Client: The target is the CsaA protein from Bacillales, possibly just one domain of it, and the binder is an antibody Fv.

Target sequence: MATIDDFAALDIRVGTIKEAEFFEEAKIPAIKLKIDFGPEIGMKSSSAQITNRYKAEDIIGRQIVGIVNFPPRRIAGFKSEVLVLGGVPEKGDVILLTPDTEIPNGTPIA

Starting design: VH: QVQLVQSGAEVKKPGASVKVSCKAFGYSLYALLLHWVRQAPGQGLEWVGWIKDLLDAINYAQKFQGRVTMTRDTSISTAYMELSRLRSDDTAVYYCARDSPGVRGMAIWGQGTMVTVSS VL: DIQMTQSPSSVSASVGDRVTIACRASESIDVFLNWYQQRPGKAPQLLIYAADDLYSGVPSRFSGSGSGTDFTLTINSLQPEDFATYYCQQAPSSKPTFGGGTKLEIK

A model of the two together, with the target as the first chain:
Amino acid sequence: MATIDDFAALDIRVGTIKEAEFFEEAKIPAIKLKIDFGPEIGMKSSSAQITNRYKAEDIIGRQIVGIVNFPPRRIAGFKSEVLVLGGVPEKGDVILLTPDTEIPNGTPIA
Amino acid sequence: QVQLVQSGAEVKKPGASVKVSCKAFGYSLYALLLHWVRQAPGQGLEWVGWIKDLLDAINYAQKFQGRVTMTRDTSISTAYMELSRLRSDDTAVYYCARDSPGVRGMAIWGQGTMVTVSS
Amino acid sequence: DIQMTQSPSSVSASVGDRVTIACRASESIDVFLNWYQQRPGKAPQLLIYAADDLYSGVPSRFSGSGSGTDFTLTINSLQPEDFATYYCQQAPSSKPTFGGGTKLEIK
Repeated sequence: MATIDDFAALDIRVGTIKEAEFFEEAKIPAIKLKIDFGPEIGMKSSSAQITNRYKAEDIIGRQIVGIVNFPPRRIAGFKSEVLVLGGVPEKGDVILLTPDTEIPNGTPIA
Repeated sequence: QVQLVQSGAEVKKPGASVKVSCKAFGYSLYALLLHWVRQAPGQGLEWVGWIKDLLDAINYAQKFQGRVTMTRDTSISTAYMELSRLRSDDTAVYYCARDSPGVRGMAIWGQGTMVTVSS
Repeated sequence: DIQMTQSPSSVSASVGDRVTIACRASESIDVFLNWYQQRPGKAPQLLIYAADDLYSGVPSRFSGSGSGTDFTLTINSLQPEDFATYYCQQAPSSKPTFGGGTKLEIK
């Protein structure tokens, strides 16, 4: 059973996608992202498997929710620093979570 | 730049309590884990507990459960650790330490507070 | 609780040497392992997080490796300021624990 302590250990923040491009080298279709998490955290990179619903050019400027304190992963040489959160109604079908209204980058999630 | 500044050294008798303060400068303590870690003379580091104000979440090491209380006053960006029923083996330097945003590790440390417990 | 065992407890070395310090966890902690340096009379400083990521401002002569239960801190070309005590610390538990420390002394 998970506890509030498990949730407390996660650093979950709002960020804005600043750059996005299709990840040609990934074995599973993905988009490479650079995300602005505000002045404390800065720019972070992520590889997100969101190509079913999104094209890279269509998501620049969108706010997202990400976990920023996991160990980075290397995927085909790309450093993925953030787990971007989304709803998954079916395997391979990811819908990004976004704040209901625009809020500052770096705003923590509770 | 984030700094943590702790209160001064304390000398206590067994059975008393001590309350150590930790004031943050630069950024808020609100959204990050603030740890308390102690070090007895000539010994290693021992984790006492953490607080995360955003979630009203507190976690104490089992050894200190029932004797330690961690609190905060967000209006002055200050966290507190109170240890009661002091014994001579509580003599140690007590540090506060905070995770850096986006880093799972105690990146920012206070200067330490010496607490001496002697009869 | 996850126990962290460091070896050796102390090591003597000369400036310019390569030094390796080991840390073992009592159960798998994936890569959630931090390394700290503590100079005498000072607060600890974070060196490495997530087993092998150097914290901001840490010299490149420091490196970390390992996953699961076995981890290593390596200092290449030891400098005078590196004579200190080094601690590992597991991060995946809600209750962090530290290794017993390794004191690095000048020969």

What does the site look like?

Consultant: It combines an acidic helix, Asp5 to Ala9, with charged residues such as Asp11, Arg13, Glu40 and Lys79, and nonpolar loop patches around Pro71 and Pro108. Antibody residues are labelled heavy or light and numbered sequentially along each chain. All structures and binding changes here are predicted, not measured.

Client: Round one changes heavy isoleucine 58 to tyrosine and heavy proline 101 to tyrosine. What is the expected outcome?

Consultant: Binding is likely impaired, so the start remains the working design. Heavy Pro101 in CDR-H3 rests against target Glu40 and Ile41, while heavy Ile58 in CDR-H2 only grazes Asp5. The variant has no reliable pose. Losing a compact, rigid proline may unsettle the loop, but either substitution could be responsible.

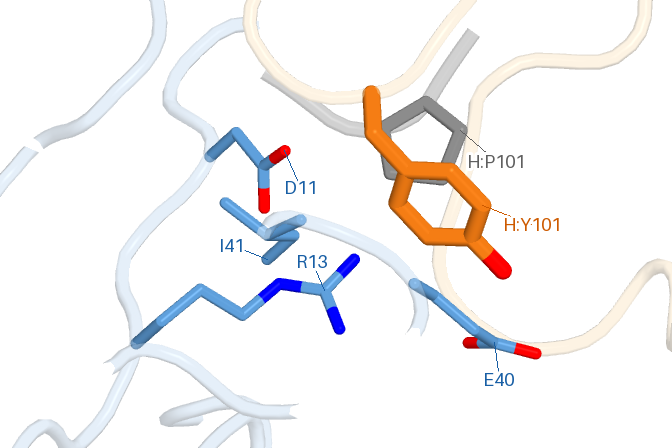
Heavy proline 101 to tyrosine near target Glu40 and Ile41, with the old side chain gray, the new one orange and target residues blue. The close-ups each come from a single predicted structure, whose polar contacts are dashed; the text follows the consensus of the predictions, so the two can differ.

Client: Do heavy leucine 33 to threonine and light serine 94 to isoleucine make a better binder?

Consultant: No, a worse one is predicted. Heavy Leu33 in CDR-H1 and light Ser94 in CDR-L3 just brush the target helix, at Ala8 and Asp5 respectively. The variant cannot be placed with confidence, and such faint contacts do not explain the loss.

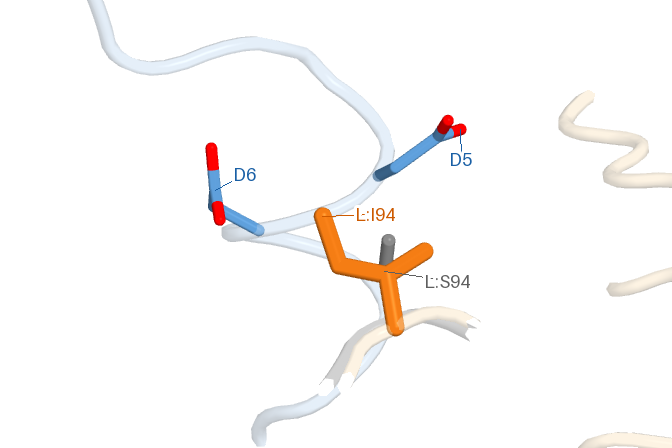
Light serine 94 to isoleucine beside target Asp5 and Asp6.

Client: How would heavy tyrosine 27 to arginine and heavy leucine 55 to tyrosine change engagement?

Consultant: They are predicted to weaken it greatly. Heavy Tyr27 lies against target Glu40, and heavy Leu55 in CDR-H2 covers a nonpolar patch of Phe7, Ala8 and Ala110. Tyrosine may fit that patch less well than leucine, though there is no dependable pose to show it.

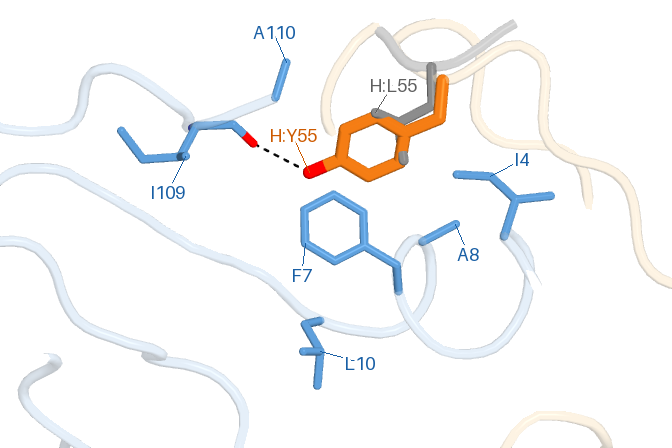
Heavy leucine 55 to tyrosine among target Phe7, Ala8 and Ala110.

Client: With heavy tryptophan 50 to serine and heavy glycine 102 to tyrosine, is the binder stronger or weaker?

Consultant: Far weaker, by prediction. Heavy Trp50 lays its broad ring over target Asp5 and Ala8, and the backbone of heavy Gly102 hydrogen-bonds to Asp11. No convincing pose emerges afterwards. Serine would give up most of that covering surface, while tyrosine may crowd the backbone's close approach.

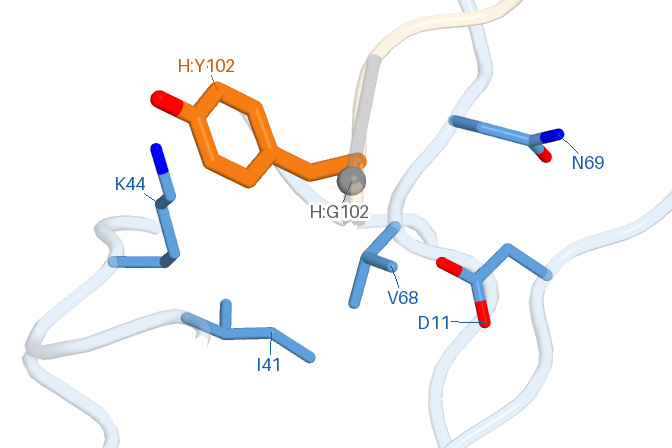
Heavy glycine 102 to tyrosine near target Asp11, Ile41 and Asn69.

Client: What should I expect from light aspartate 53 to glutamate with light serine 94 to threonine?

Consultant: Likely improved binding, and both enter the working design. Light Asp53 in CDR-L2 hardly reaches target Pro72 and Lys79. Glutamate, one carbon longer, lies against Pro72 and forms salt bridges with Arg74 and Lys79. Light Thr94 adds a methyl group while keeping a hydroxyl, turning a glancing touch into packing against target Asp5 and Asp6. Either gain could matter.

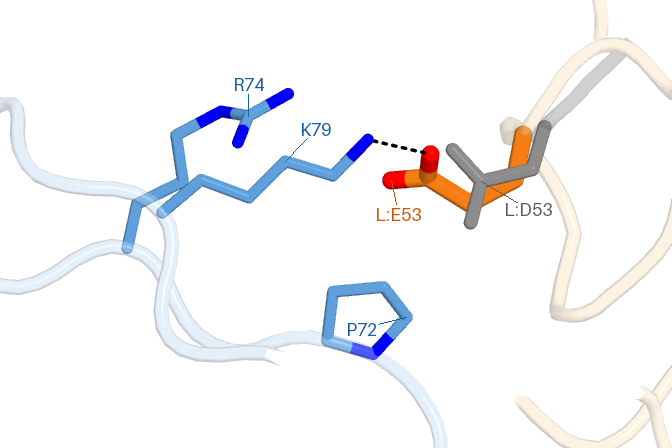
Light aspartate 53 to glutamate with target Pro72, Arg74 and Lys79.

Client: Do heavy arginine 98 to glycine and light alanine 50 to aspartate improve on that?

Consultant: No, predicted binding is worse. Heavy position 98 makes no lasting target contact either way, though glycine might loosen CDR-H3. Light Asp50 meets target Pro71 as alanine does, but light Glu53 loses its bridge to Arg74. A carboxylate may be a poor partner for the nonpolar proline ring.

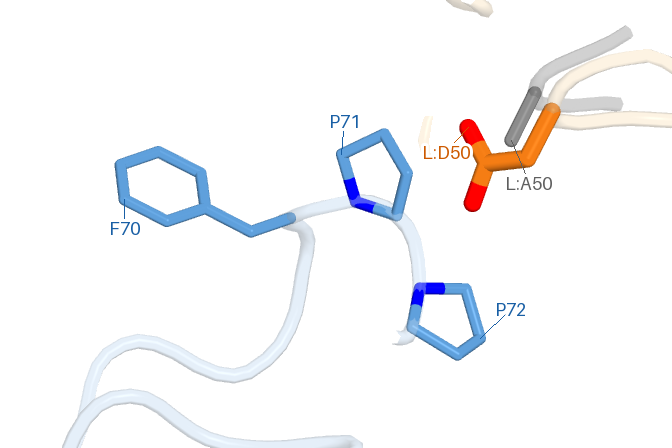
Light alanine 50 to aspartate beside target Phe70, Pro71 and Pro72.

Client: What would heavy tryptophan 50 to histidine and heavy glycine 102 to leucine do to engagement?

Consultant: They are expected to weaken it sharply, and no trustworthy pose results. Histidine is aromatic but offers target Asp5 and Ala8 less surface than tryptophan, and leucine may obstruct the backbone bond to Asp11. The same two positions change in round four, so their effects remain entangled.

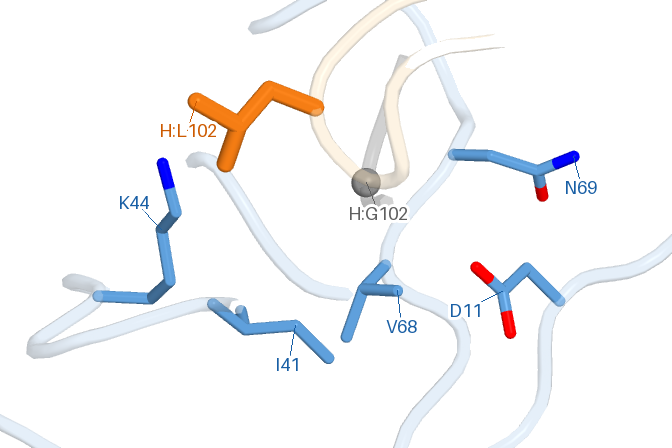
Heavy glycine 102 to leucine near target Asp11, Ile41 and Val68.

Client: Is a variant with heavy leucine 54 to threonine and heavy alanine 57 to tyrosine stronger or weaker?

Consultant: Weaker, as modelled. In CDR-H2, heavy Leu54 covers target Pro108 and Ala110, which the shorter, more polar threonine fails to hold. Heavy Tyr57 gains packing against target Ile4 and Ala8, and heavy Leu29 against Glu40, but heavy Leu55 loses Phe7 and light Glu53 loses Arg74. The gains apparently do not repay the losses.

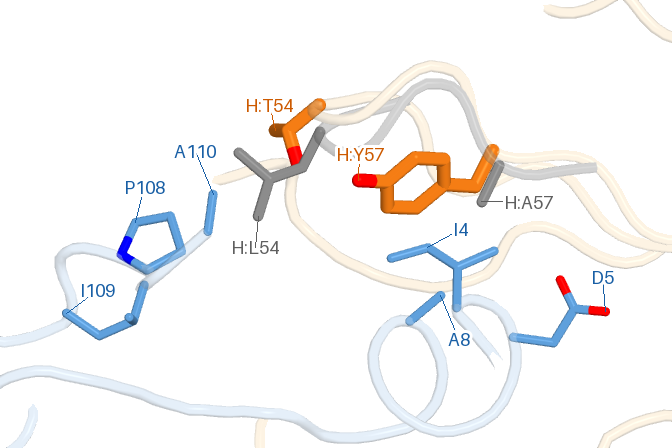
Heavy alanine 57 to tyrosine and heavy leucine 54 to threonine with target Ile4, Ala8, Pro108 and Ala110.

Client: What is the outlook for heavy leucine 54 to lysine with heavy glycine 102 to asparagine?

Consultant: Binding is likely much impaired. The variant has no reliable placement, so the reasons are inferred. Lysine would bring charge to the nonpolar target Pro108 and Ala110, and even a modest side chain like asparagine may disturb the approach to Asp11.

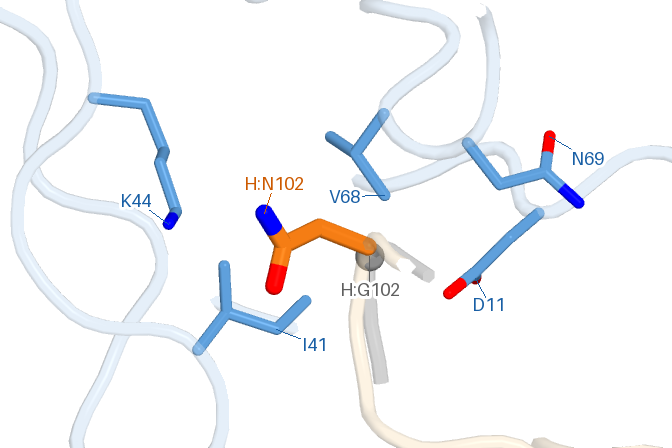
Heavy glycine 102 to asparagine near target Asp11, Lys44 and Asn69.

Client: Do heavy lysine 52 to glycine and light alanine 50 to valine give a better binder?

Consultant: No, a far worse one is predicted. Heavy Lys52 in CDR-H2 hydrogen-bonds to the target backbone at Ala8 and Leu10, and glycine keeps neither bond. Light Val50 still meets Pro71. Heavy Tyr30 picks up target Arg13 and Pro108, and heavy Leu32 picks up Asp11, while heavy Ala31, Leu55 and Asn59 lose packing against Pro108, Ala110 and Asp5 respectively. That suggests loops shifting without a lysine anchor, though valine may contribute.

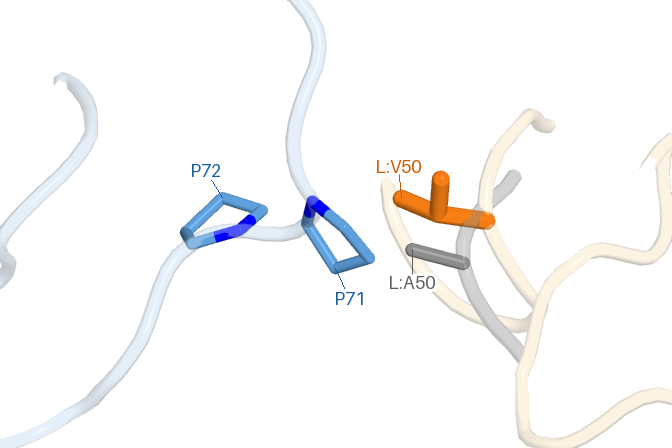
Light alanine 50 to valine beside target Pro71 and Pro72.

Client: How would heavy aspartate 53 to glutamate and light valine 31 to alanine affect engagement?

Consultant: They are predicted to strengthen it, and both are kept. Heavy position 53 has no consistent target contact before or after. In CDR-L1, light Ala31 retains valine's contact with target Pro71, and neighbouring light Phe32 now also reaches Phe70. The smaller residue may let that ring settle closer, although an indirect effect of heavy Glu53 is possible.

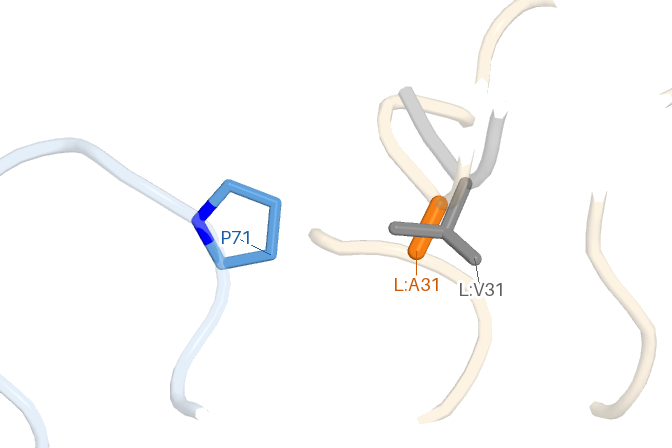
Light valine 31 to alanine beside target Pro71.

Client: Take heavy leucine 54 to glycine with heavy leucine 55 to tyrosine. Stronger or weaker than the working design?

Consultant: Weaker, in the prediction. Heavy Gly54 lets go of target Pro108 and Ala110, and heavy Tyr55 keeps Ala110 but loses Phe7 and Ala8. Two branched aliphatic side chains seem to cover this surface better than a gap beside a large ring.

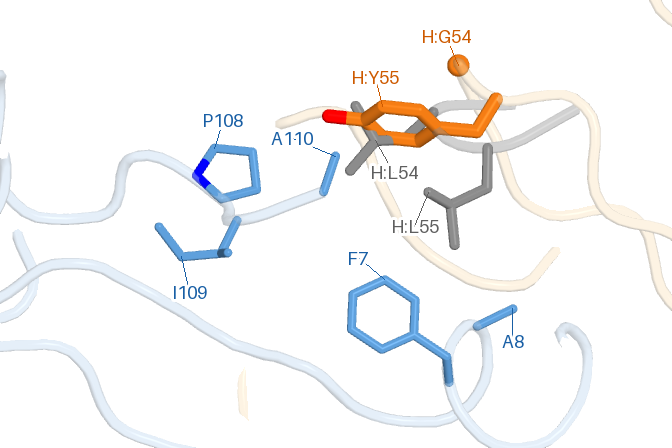
Heavy leucine 55 to tyrosine and heavy leucine 54 to glycine with target Phe7, Ala8, Pro108 and Ala110.

Client: What is expected of heavy glycine 102 to histidine with heavy valine 103 to phenylalanine?

Consultant: Binding is likely severely impaired. Heavy His102 gives up the bond to target Asp11, instead bonding to the Ile41 backbone and leaning on Ile41 and Lys44. Heavy Phe103, like valine, only skims the target, and heavy Arg98 gains a salt bridge to Glu40. The added contacts may come at the price of a loop shape that glycine permits.

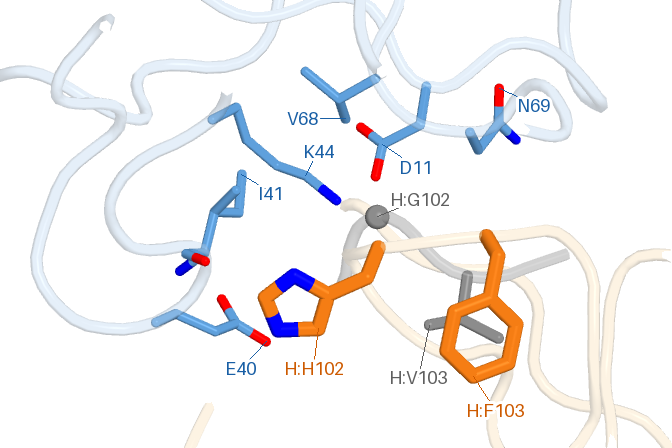
Heavy glycine 102 to histidine and heavy valine 103 to phenylalanine with target Asp11, Ile41, Lys44 and Asn69.

Client: Do heavy leucine 32 to glutamine and light proline 92 to phenylalanine make a better binder?

Consultant: Yes, they are predicted to, and both join the working design. Heavy Leu32 in CDR-H1 only grazes target Asp11 and Arg13, whereas glutamine hydrogen-bonds to Arg13. An amide plausibly suits this charged spot better than a hydrocarbon. Light position 92 holds no stable target contact in either form, so contacts cannot explain any part it plays.

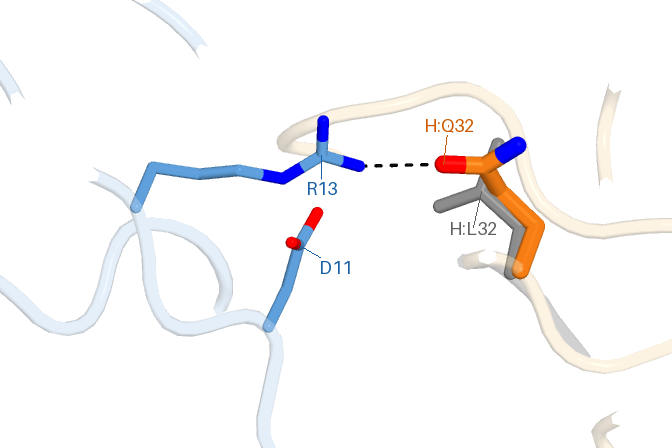
Heavy leucine 32 to glutamine beside target Asp11 and Arg13.

Client: How would heavy alanine 57 to isoleucine and light threonine 94 to glutamate change engagement?

Consultant: They are expected to weaken it greatly. Heavy Ile57 packs against target Ile4 and Ala8, where alanine scarcely touches Ala8. Light Glu94, however, puts a negative charge beside target Asp5 and Asp6 and keeps threonine's packing only with Asp5. Repulsion is the likeliest explanation, though this round does not isolate it.

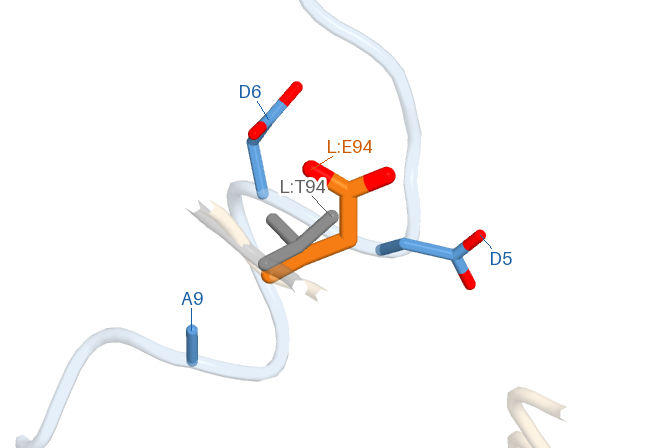
Light threonine 94 to glutamate near target Asp5, Asp6 and Ala9.

Client: Which design ranks best overall?

Consultant: The working design from round fourteen, with heavy Gln32 and Glu53 and light Ala31, Glu53, Phe92 and Thr94. It is predicted to bind far better than the start, and its interface is modelled with confidence.

Its sequence: VH: QVQLVQSGAEVKKPGASVKVSCKAFGYSLYAQLLHWVRQAPGQGLEWVGWIKELLDAINYAQKFQGRVTMTRDTSISTAYMELSRLRSDDTAVYYCARDSPGVRGMAIWGQGTMVTVSS VL: DIQMTQSPSSVSASVGDRVTIACRASESIDAFLNWYQQRPGKAPQLLIYAADELYSGVPSRFSGSGSGTDFTLTINSLQPEDFATYYCQQAFSTKPTFGGGTKLEIK

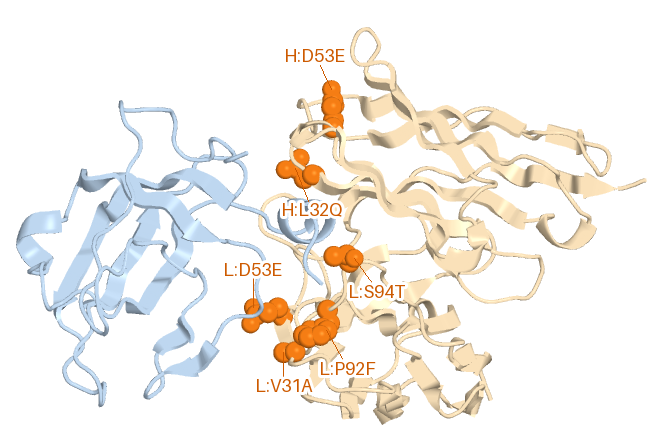
The whole final complex, with the target pale blue, the binder pale orange and side chains that differ from the start as orange spheres.

Client: So what does this target want from a binder?

Consultant: The predictions favor nonpolar cover over the target helix and the patch around Pro108 and Ala110, supplied by the broad ring of heavy Trp50 and the aliphatic heavy Leu54 and Leu55. They also favor well-placed hydrogen bonds: heavy Lys52 to the target backbone at Ala8 and Leu10, heavy Gln32 to Arg13, and the heavy Gly102 backbone to Asp11. In the best design, heavy Arg104 also bonds to the target Ala9 backbone, and compact heavy Pro101 sits against Glu40 and Ile41.

On the light chain, they favor small alanines at 31 and 50 with aromatic Phe32 around target Pro71, an acid at 53 long enough to reach target Lys79, and a small, neutral, polar threonine at 94.

They disfavor negative charge facing target Asp5 and Asp6, shrinking heavy Trp50 or Lys52, replacing the paired leucines, and every side chain tried at heavy 102. Because all substitutions come in pairs, each preference for a single position remains an inference.